The target is an endonuclease with this sequence: MTRINTIDPSLLLNEHLIAELRELPRIPNAVLSGKAKINLSKIPAVYTLGTGHVTFFYNKLGYLRDRHVALRAEYLTRNGKEYMDGAYEDFDLSPLSNSLFHRHLCADWQPTPESVKINVERIRERFELRKRAYRFGTEIINDEAAWDTYYEKLKEKYDFL

The starting binder is a 125-residue nanobody (VHH): QVQLQESGGGTVQPGGSLKLSCSAAPETYRRIAMAGWFRQAPGQEREFVAGINRIDGSTYYADSVKGRFTISRDNAMNAVYLQMNSVKAEDTAVYYCAAELPRSSGNPFDIDAYWGQGTQVTVSS

The predicted pose of the binder on its target:
């Protein structure tokens, strides 16, 4: 399952940061390898967690590159070392950005308030299920008080929450 | 040097139709990976209109033309076509055929881009 979050990497739960570091490169790699079938008319207009999630990003690869850089920087900040000890290969968009017909796939994007709300609601739902303890940096989010503390940090960044 | 021959431009009324053609010599055409159309209105940057993968026929369209324009290719005629339907005043521009060809076998990312001379399309009532 490939999931791209819209919450600032500095505010991701540890588990979500690591999962996204692992999963995000699958999208640009599928495009760069030619495995992704690109039909611009079928790219969804809005961010969702369900059907169309991956294809939504097929023309936002510049956003994904920048987000991946930010995710790696956040991992380094929290852990004092690079993700996978720096062995992870970065994806290079130049084959697409140099092409007349593919450079529009390298566009930037800005997460909308609605897309951020979707992800915050998802995190809250997973927390309510309490299938495992969640961490934010060194803090363990295991009860409502810990959740409220974390949520206040989200509200400091996102005034529409 | 690669030569792309464009034709089909002209004047058309709003709501009307026009078909543009872009052809190349057979030896050039069979090397094409991607081909398509760009357009440029006065005082604006050249913008993407439509593209097609010559080999598998998959197509790509700018949002502004989706549902109104259709790109196609005819490998037997060594040509790419842009069918323009339901044209609007904002479609007025010089339309350029473009193609991308690999420089050498074995590196699909090492490509050269080539342009046609441009053909004027004018939408006027």
């Amino acid at each position: 399952m490939t999931r791209i979050n819209t919450i600032d990497p500095s505010l991701l739960l540890n588990e979500h940061l690591i999962a996204e570091l692992r999963e995000l490169p699958r999208i640009p790699n599928a495009v760069l390898s030619g495995k992704a079938k690109i039909n611009l008319s079928k790219i969804p207009a809005v961010y969702t967690l369900g059907t169309g999630h991956v294809t939504f990003f097929y023309n936002k690869l510049g956003y994904l590159r920048d987000r991946h850089v930010a995710l790696r920087a956040e991992y380094l900040t929290r852990n004092g070392k690079e993700y996978m000890d720096g062995a992870y290969e970065d994806f290079d968009l130049s084959p697409l950005s140099n092409s007349l017909f593919h450079r529009h796939l390298c566009a930037d994007w800005q997460p909308t308030p609605e897309s951020v709300k979707i992800n915050v609601e998802r995190i809250r739902e997973r927390f309510e299920l309490r299938k495992r303890a969640y961490r934010f940096g060194t803090e363990i989010i295991n009860d409502e008080a810990a959740w409220d503390t974390y949520y206040e940090k989200l509200k400091e960044k996102y005034d529409f929450l | 040097q690669v030569q792309l021959q464009e034709s089909g431009g002209g004047t058309v009324q709003p709501g009307g139709s026009l078909k543009l053609s872009c052809s190349a010599a057979p030896e050039t055409y069979r090397r094409i990976a991607m081909a398509g159309w760009f357009r440029q209105a006065p005082g604006q940057e050249r913008e993407f209109v439509a593209g097609i993968n010559r080999i598998d026929g998959s197509t790509y369209y700018a949002d502004s033309v989706k549902g109104r324009f259709t790109i196609s290719r005819d490998n037997a005629m060594n040509a790419v076509y842009l069918q323009m339907n339901s044209v609007k005043a904002e479609d007025t521009a010089v339309y350029y055929c473009a193609a991308e060809l690999p420089r050498s076998s074995g590196n699909p990312f090492d490509i050269d881009a080539y342009w046609g001379q441009g053909t004027q399309v004018t939408v006027s009532s």

The site centres on a target loop made of Ser99, Leu100 and Phe101, with the helical residues Leu40, Pro95 and His102 nearby. It is a largely hydrophobic patch, which the nanobody meets with all three CDRs and its framework residues Phe38, Phe48 and Trp115. Numbering runs sequentially along each chain and follows no antibody scheme. All the structures and binding effects here are computed, and none is measured. Each design is built on the best one so far, the working design, and compared with it.

The first design is Y60F+A113W. In the binder, CDR2 Tyr60 rests against target Ile38 and Leu40, and CDR3 Ala113 against target Leu100. The result is expected to be a much weaker binder, and the model cannot place it reliably. Tryptophan may be too large beside Leu100, though the lost tyrosine hydroxyl could also matter.

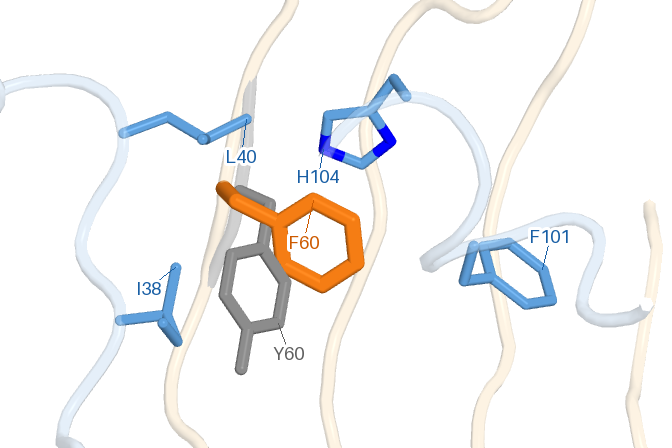
Y60F laid onto the working design's pose, with the old side chain gray, the new one orange, and target Ile38, Leu40, Phe101 and His104 blue. Dashes in these pictures mark polar contacts in a single prediction; some don't hold up in repeat predictions, and the text doesn't count them.

Next is M34Y+E100Y. Binder Met34, in CDR1, contacts target Phe101 and His102. Binder Glu100, in CDR3, lies along target Ser99, Leu100 and Phe101, hydrogen bonding to Ser99 and the Leu100 backbone. The pair is predicted to be severely damaging, with no dependable complex to inspect. A tyrosine probably cannot reproduce the carboxylate's hydrogen bonds, but the two swaps aren't tested separately.

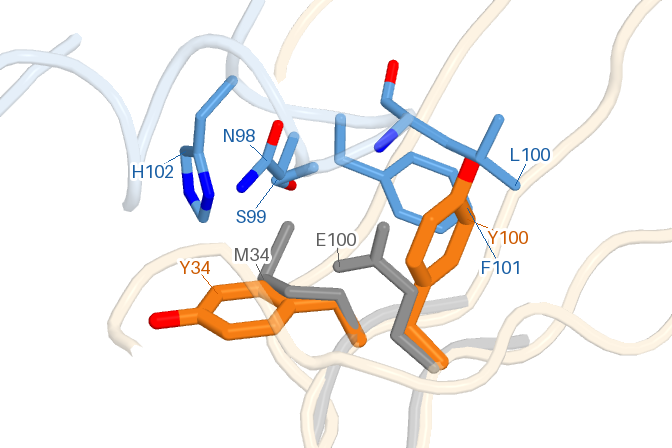
M34Y+E100Y overlaid on the working design's pose, beside target Asn98 through His102.

G36E+Y60M+F109L alters each CDR. Binder Gly36 only grazes target Phe101, Tyr60 meets target Ile38 and Leu40, and Phe109 in CDR3 sits on target Pro95. By the model, this design is far less likely to bind, and its position is unresolved. One plausible cost is burying a charged glutamate beside a phenyl ring.

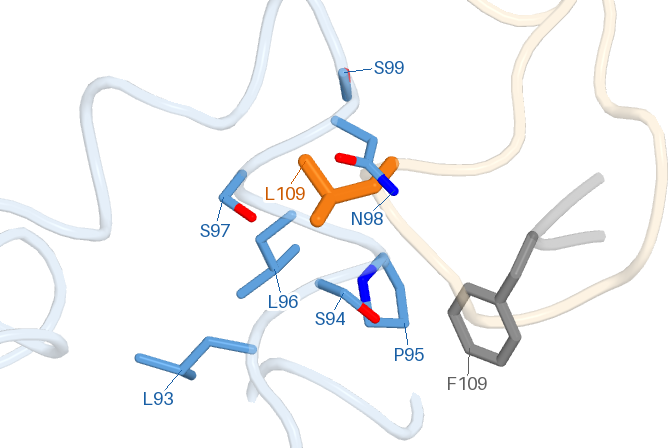
F109L superimposed on the working design's pose, near target Pro95, Leu96 and Ser99.

G36V+F109L puts a nonpolar residue in place of the glycine near target Phe101 and again replaces the ring on target Pro95. It is expected to bind much more weakly and finds no convincing orientation. No charge is added here, so the suspects are valine's branching close to the backbone and the loss of a flat aromatic face against proline.

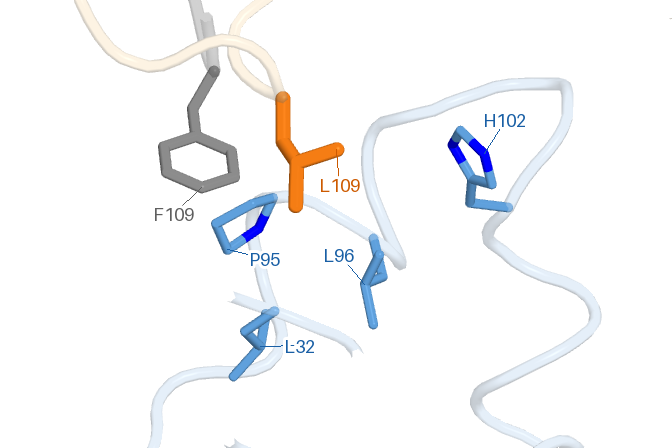
F109L overlaid on the working design's pose, with target Leu32, Pro95, Leu96 and His102.

In M34T+G36F+A98F, the methionine on target Phe101 and His102 shrinks while two small residues grow. Binder Gly36 just reaches Phe101, and Ala98 in CDR3 brushes target Leu100 and Phe101. The swaps are predicted to be very damaging, leaving no trustworthy contacts. Two new rings may fill the space that the target loop needs.

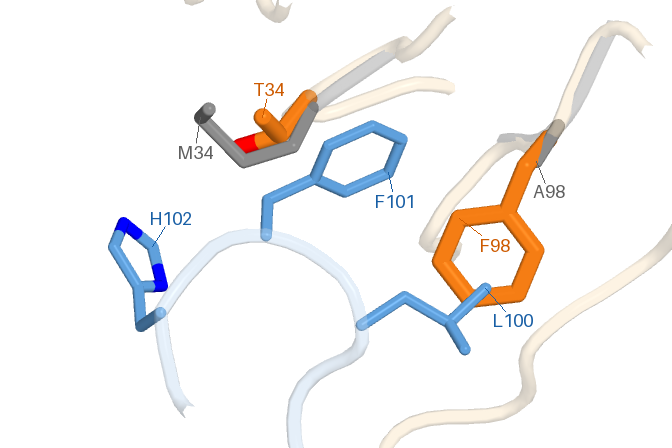
M34T+A98F laid onto the working design's pose, next to target Leu100, Phe101 and His102.

M34W+G36Y+G51Y changes three binder residues around target Phe101: Met34, which presses on it and on His102, and Gly36 and CDR2 Gly51, which skim it. The model makes binding far less likely and settles on no clear arrangement. Crowding is a reasonable guess, since all three replacements are bulky aromatics aimed at the same area.

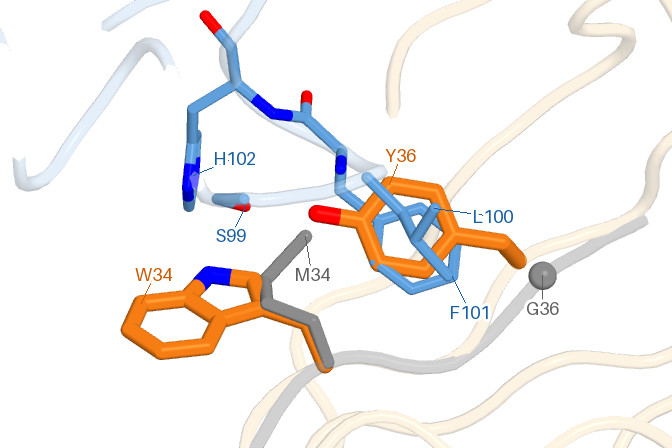
M34W+G36Y superimposed on the working design's pose, facing target Ser99 through His102.

A98G+E100W+F109L stays within CDR3. Ala98 lightly touches target Leu100 and Phe101, Glu100 hydrogen bonds to that loop, and Phe109 covers target Pro95. A much weaker binder is expected, with no reliable docked structure. Losing the glutamate's polar contacts could again be responsible, although either of the other swaps may contribute.

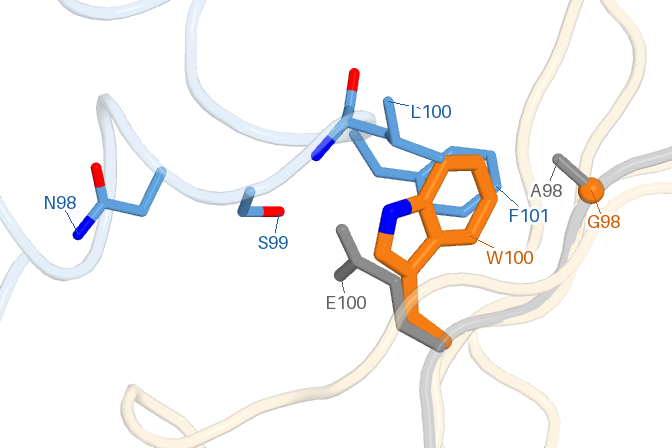
A98G+E100W overlaid on the working design's pose, beside target Asn98 through Phe101.

G36L+Y60F+F109V replaces the glycine bordering target Phe101, the tyrosine on target Ile38 and Leu40, and the phenylalanine on target Pro95. This combination is predicted to be highly damaging, and its placement is uncertain. Valine may be too short to cover the proline, but no contacts are available to assign blame.

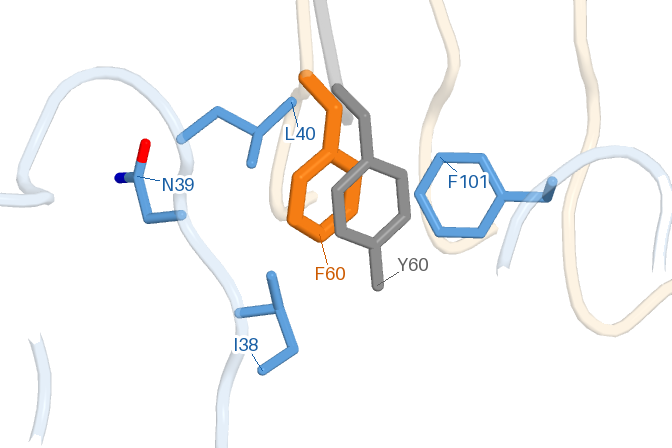
Y60F with target Ile38, Asn39, Leu40 and Phe101.

Y60L+A113S revisits binder Tyr60, on target Ile38 and Leu40, and Ala113, on target Leu100. It is expected to be a stronger binder and replaces the starting sequence as the working design. Leu60 keeps Leu40 and exchanges Ile38 for target His104, while Ser113 makes only slight contact with Leu100. Elsewhere, the unchanged binder Phe109 now also reaches target Leu32, Leu96 and His102. A smaller residue at 60 may let the nanobody settle differently and seat that ring more fully, though the serine could share the credit.

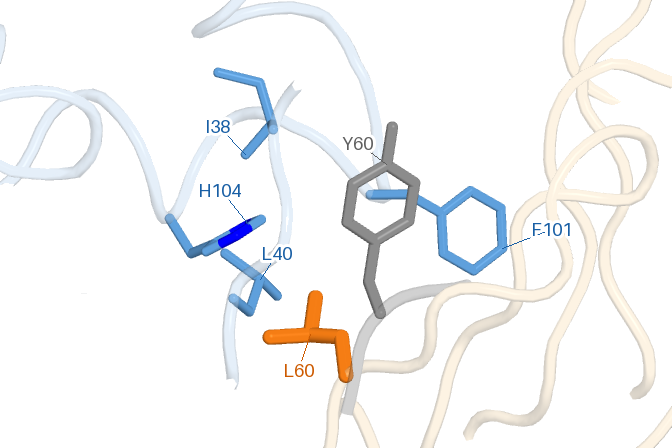
Y60L with target Ile38, Leu40, Phe101 and His104.

On that background, G51R+S58T changes two CDR2 residues with marginal contacts, Gly51 to target Phe101 and Ser58 to target Ile38. The design is far less likely to bind, by the model, which gives it no firm position. A long, charged arginine is probably hard to accommodate by this hydrophobic surface.

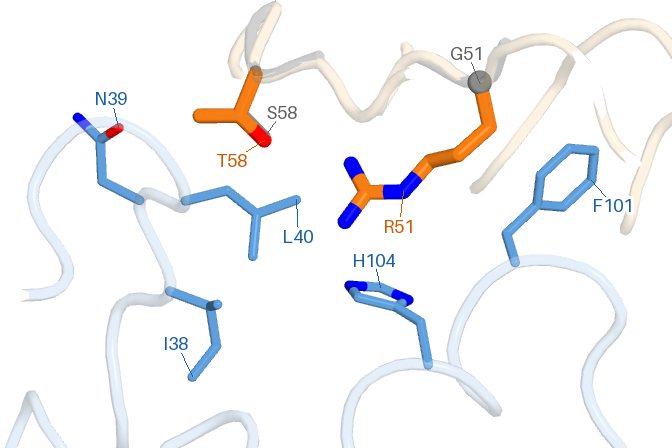
G51R+S58T laid onto the working design's pose, near target Ile38, Leu40, Phe101 and His104.

G36W+A98L+S113V enlarges three binder residues that hardly reach the target loop: Gly36 by Phe101, Ala98 by Leu100 and Phe101, and Ser113 by Leu100. The predicted effect is severely damaging, and no credible complex emerges. Light contact need not mean spare room, and the combined bulk may keep the loop out.

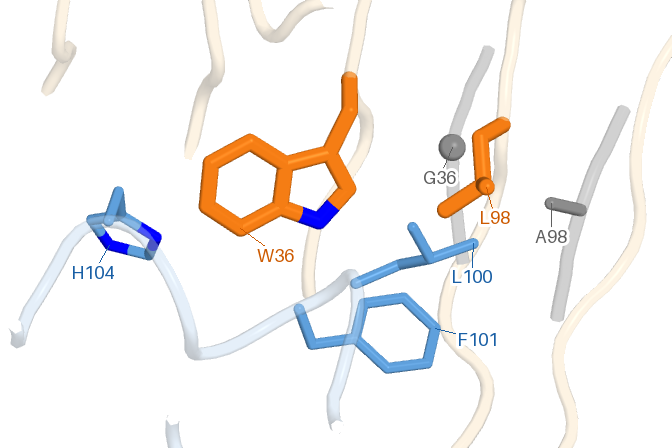
G36W+A98L with target Leu100, Phe101 and His104.

G36Q+F109M swaps the glycine at the edge of target Phe101 and the ring now nestled among target Leu32, Pro95, Leu96 and His102. Much weaker binding is expected, without a well-defined binding mode. Glutamine's amide may lack partners there, and flexible methionine may be a poor substitute for a rigid ring.

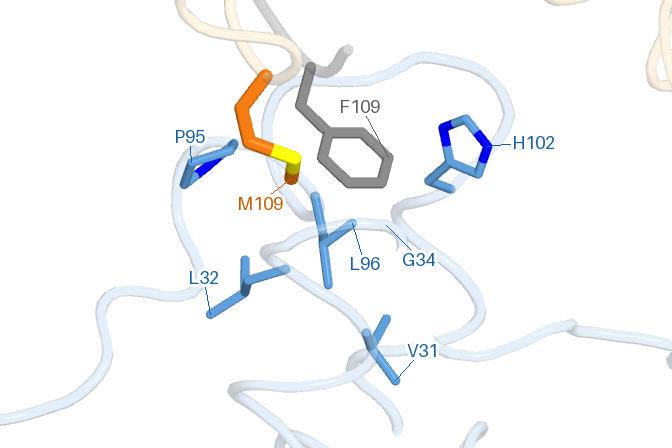
F109M overlaid on the working design's pose, among target Leu32, Pro95, Leu96 and His102.

G51P+S58G+F109L replaces that same ring along with binder Gly51 and Ser58, which skim target Phe101 and Ile38 respectively. The model finds this design much less likely to bind and cannot orient it with confidence. Proline could distort the strand entering CDR2. Every design with Leu109 has also fared badly, though always with other swaps present.

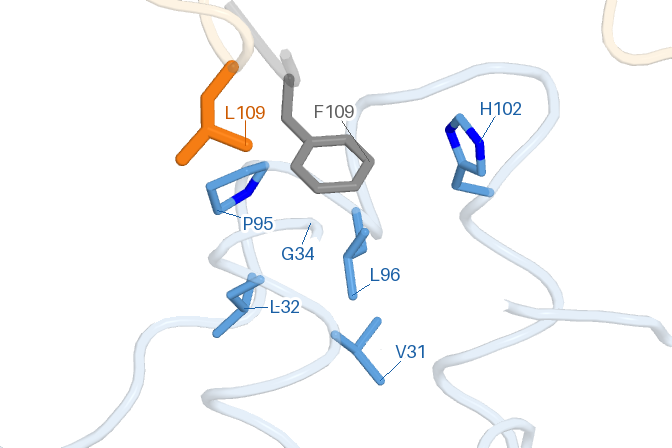
F109L superimposed on the working design's pose, with target Val31, Leu32, Pro95, Leu96 and His102.

M34Y+L60H+I111F acts on Met34 (against target Phe101 and His102), Leu60 (against target Leu40 and His104) and CDR3 Ile111 (against target Ser99). The set is predicted to be advantageous, and all three swaps join the working design. Tyr34 and His60 keep their predecessors' partners, while Phe111 only brushes target Ser99 and His102, so the contacts don't readily explain the gain. Rings at 34 and 60 may simply fit the target's rings better. Since Tyr34 is accommodated here, E100Y becomes the likelier culprit in M34Y+E100Y.

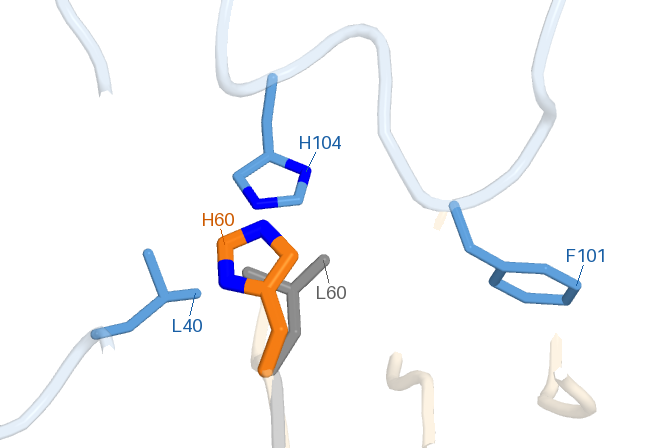
L60H with target Leu40, Phe101 and His104.

Y34D+A98Q+P108S removes the tyrosine from target Phe101 and His102. It also changes two CDR3 residues with faint contacts, Ala98 near target Leu100 and Phe101, and Pro108 near target Leu32, Ser33 and Gly34. This is expected to be a far weaker binder, and its geometry is unresolved. Aspartate and glutamine would be costly to strip of water beside the hydrophobic loop, and losing proline may loosen CDR3.

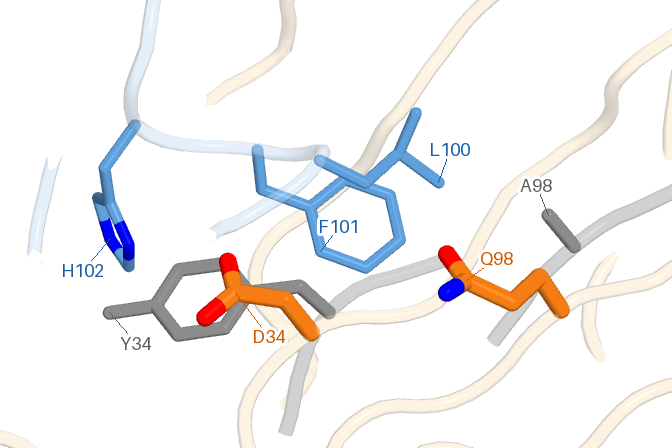
Y34D+A98Q with target Leu100, Phe101 and His102.

In A35V+G36Y+E100I, CDR1 Ala35 and Gly36 start out just touching target Phe101, while binder Glu100 hydrogen bonds to target Ser99 and the Leu100 backbone. The swaps are predicted to be very damaging, with no dependable placement. Isoleucine's side chain cannot make those bonds, which offers one explanation, and extra bulk in CDR1 offers another.

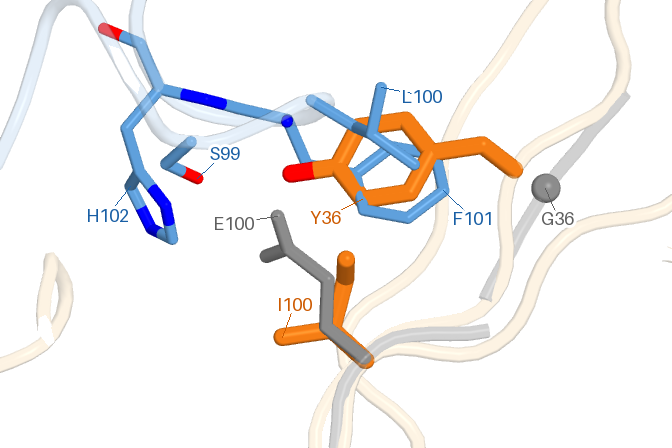
G36Y+E100I laid onto the working design's pose, beside target Ser99 through His102.

A35F+A98Y+A99M replaces three binder alanines that graze target Phe101, with Ala98 also close to target Leu100. Binding becomes far less likely, by the model, and no clear interface is found. The larger side chains may obstruct the loop or disturb the nanobody's own packing.

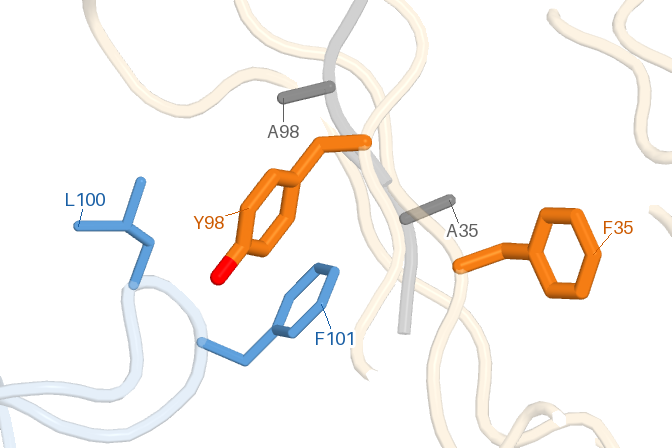
A35F+A98Y with target Leu100 and Phe101.

G36L+L101I+F109Y changes binder Gly36, marginally in contact with target Phe101; binder Leu101, a CDR3 residue with no consistent target partner; and Phe109, among target Leu32, Pro95, Leu96 and His102. It is expected to be a stronger binder and becomes the working design. Leu36 lies against both Leu100 and Phe101 of the target, while Ile101 still has no steady contact. Tyr109 retains the ring's partners, adds target Val31 and hydrogen bonds to its backbone.

The surroundings adjust too. Target Phe101 loses its packing with binder Phe38, Phe48 and Glu100, but Glu100 gains a hydrogen bond to its backbone, and binder Phe111 closes onto target Ser99. The gain plausibly comes from leucine cradling the loop and tyrosine adding a polar anchor, though neither is isolated. Leu36 also appears in the poorly performing G36L+Y60F+F109V, which suggests that its companions or the background caused that loss.

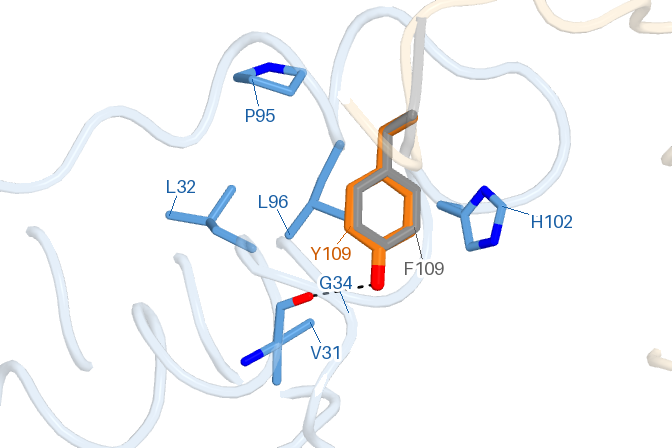
F109Y with target Val31, Leu32, Gly34, Pro95, Leu96 and His102.

That working design is the best overall, carrying M34Y+G36L+Y60H+L101I+F109Y+I111F+A113S relative to the start. It is expected to be a much stronger binder than the starting nanobody, although confidence in its modelled interface is only moderate.

Its sequence is: QVQLQESGGGTVQPGGSLKLSCSAAPETYRRIAYALWFRQAPGQEREFVAGINRIDGSTHYADSVKGRFTISRDNAMNAVYLQMNSVKAEDTAVYYCAAEIPRSSGNPYDFDSYWGQGTQVTVSS

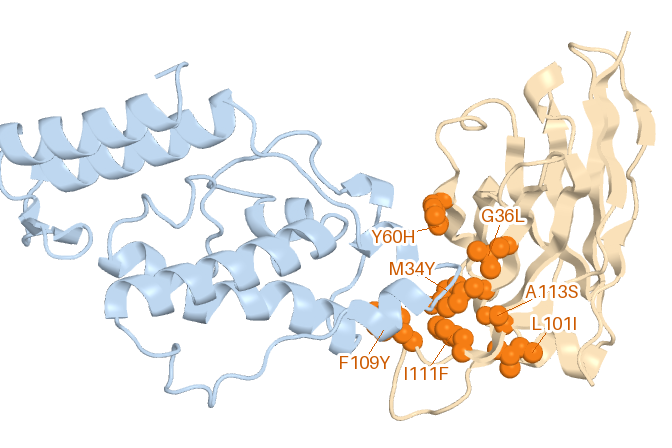
The whole final complex, with the target pale blue, the binder pale orange and the side chains that differ from the start as orange spheres.

For this target, the predictions favor a hydrophobic cradle around its Leu100 and Phe101, supplied by binder Tyr34, Leu36, Phe38 and Trp115. Alongside it they favor glutamate at binder position 100, hydrogen bonding to target Ser99 and the loop backbone, with Phe111 lying against target Ser99 and His102. Binder position 109 does best as an aromatic among target Leu32, Pro95, Leu96 and His102, where tyrosine can also bond to the Val31 backbone. At binder position 60, leucine and histidine both appear in improved designs, contacting target Leu40 and His104, and His60 hydrogen bonds to His104 in the final model.

The predictions disfavor designs that replace binder Glu100, trade the ring at 109 for leucine, valine or methionine, or put acidic or amide side chains at 34, 36 or 98. They also favor leaving binder Ala35, Gly51 and Ala98 as they are and keeping aromatics out of position 36, where leucine is the only replacement carried forward. Because every design changes several residues at once, these preferences are better supported as combinations than as rules for single swaps.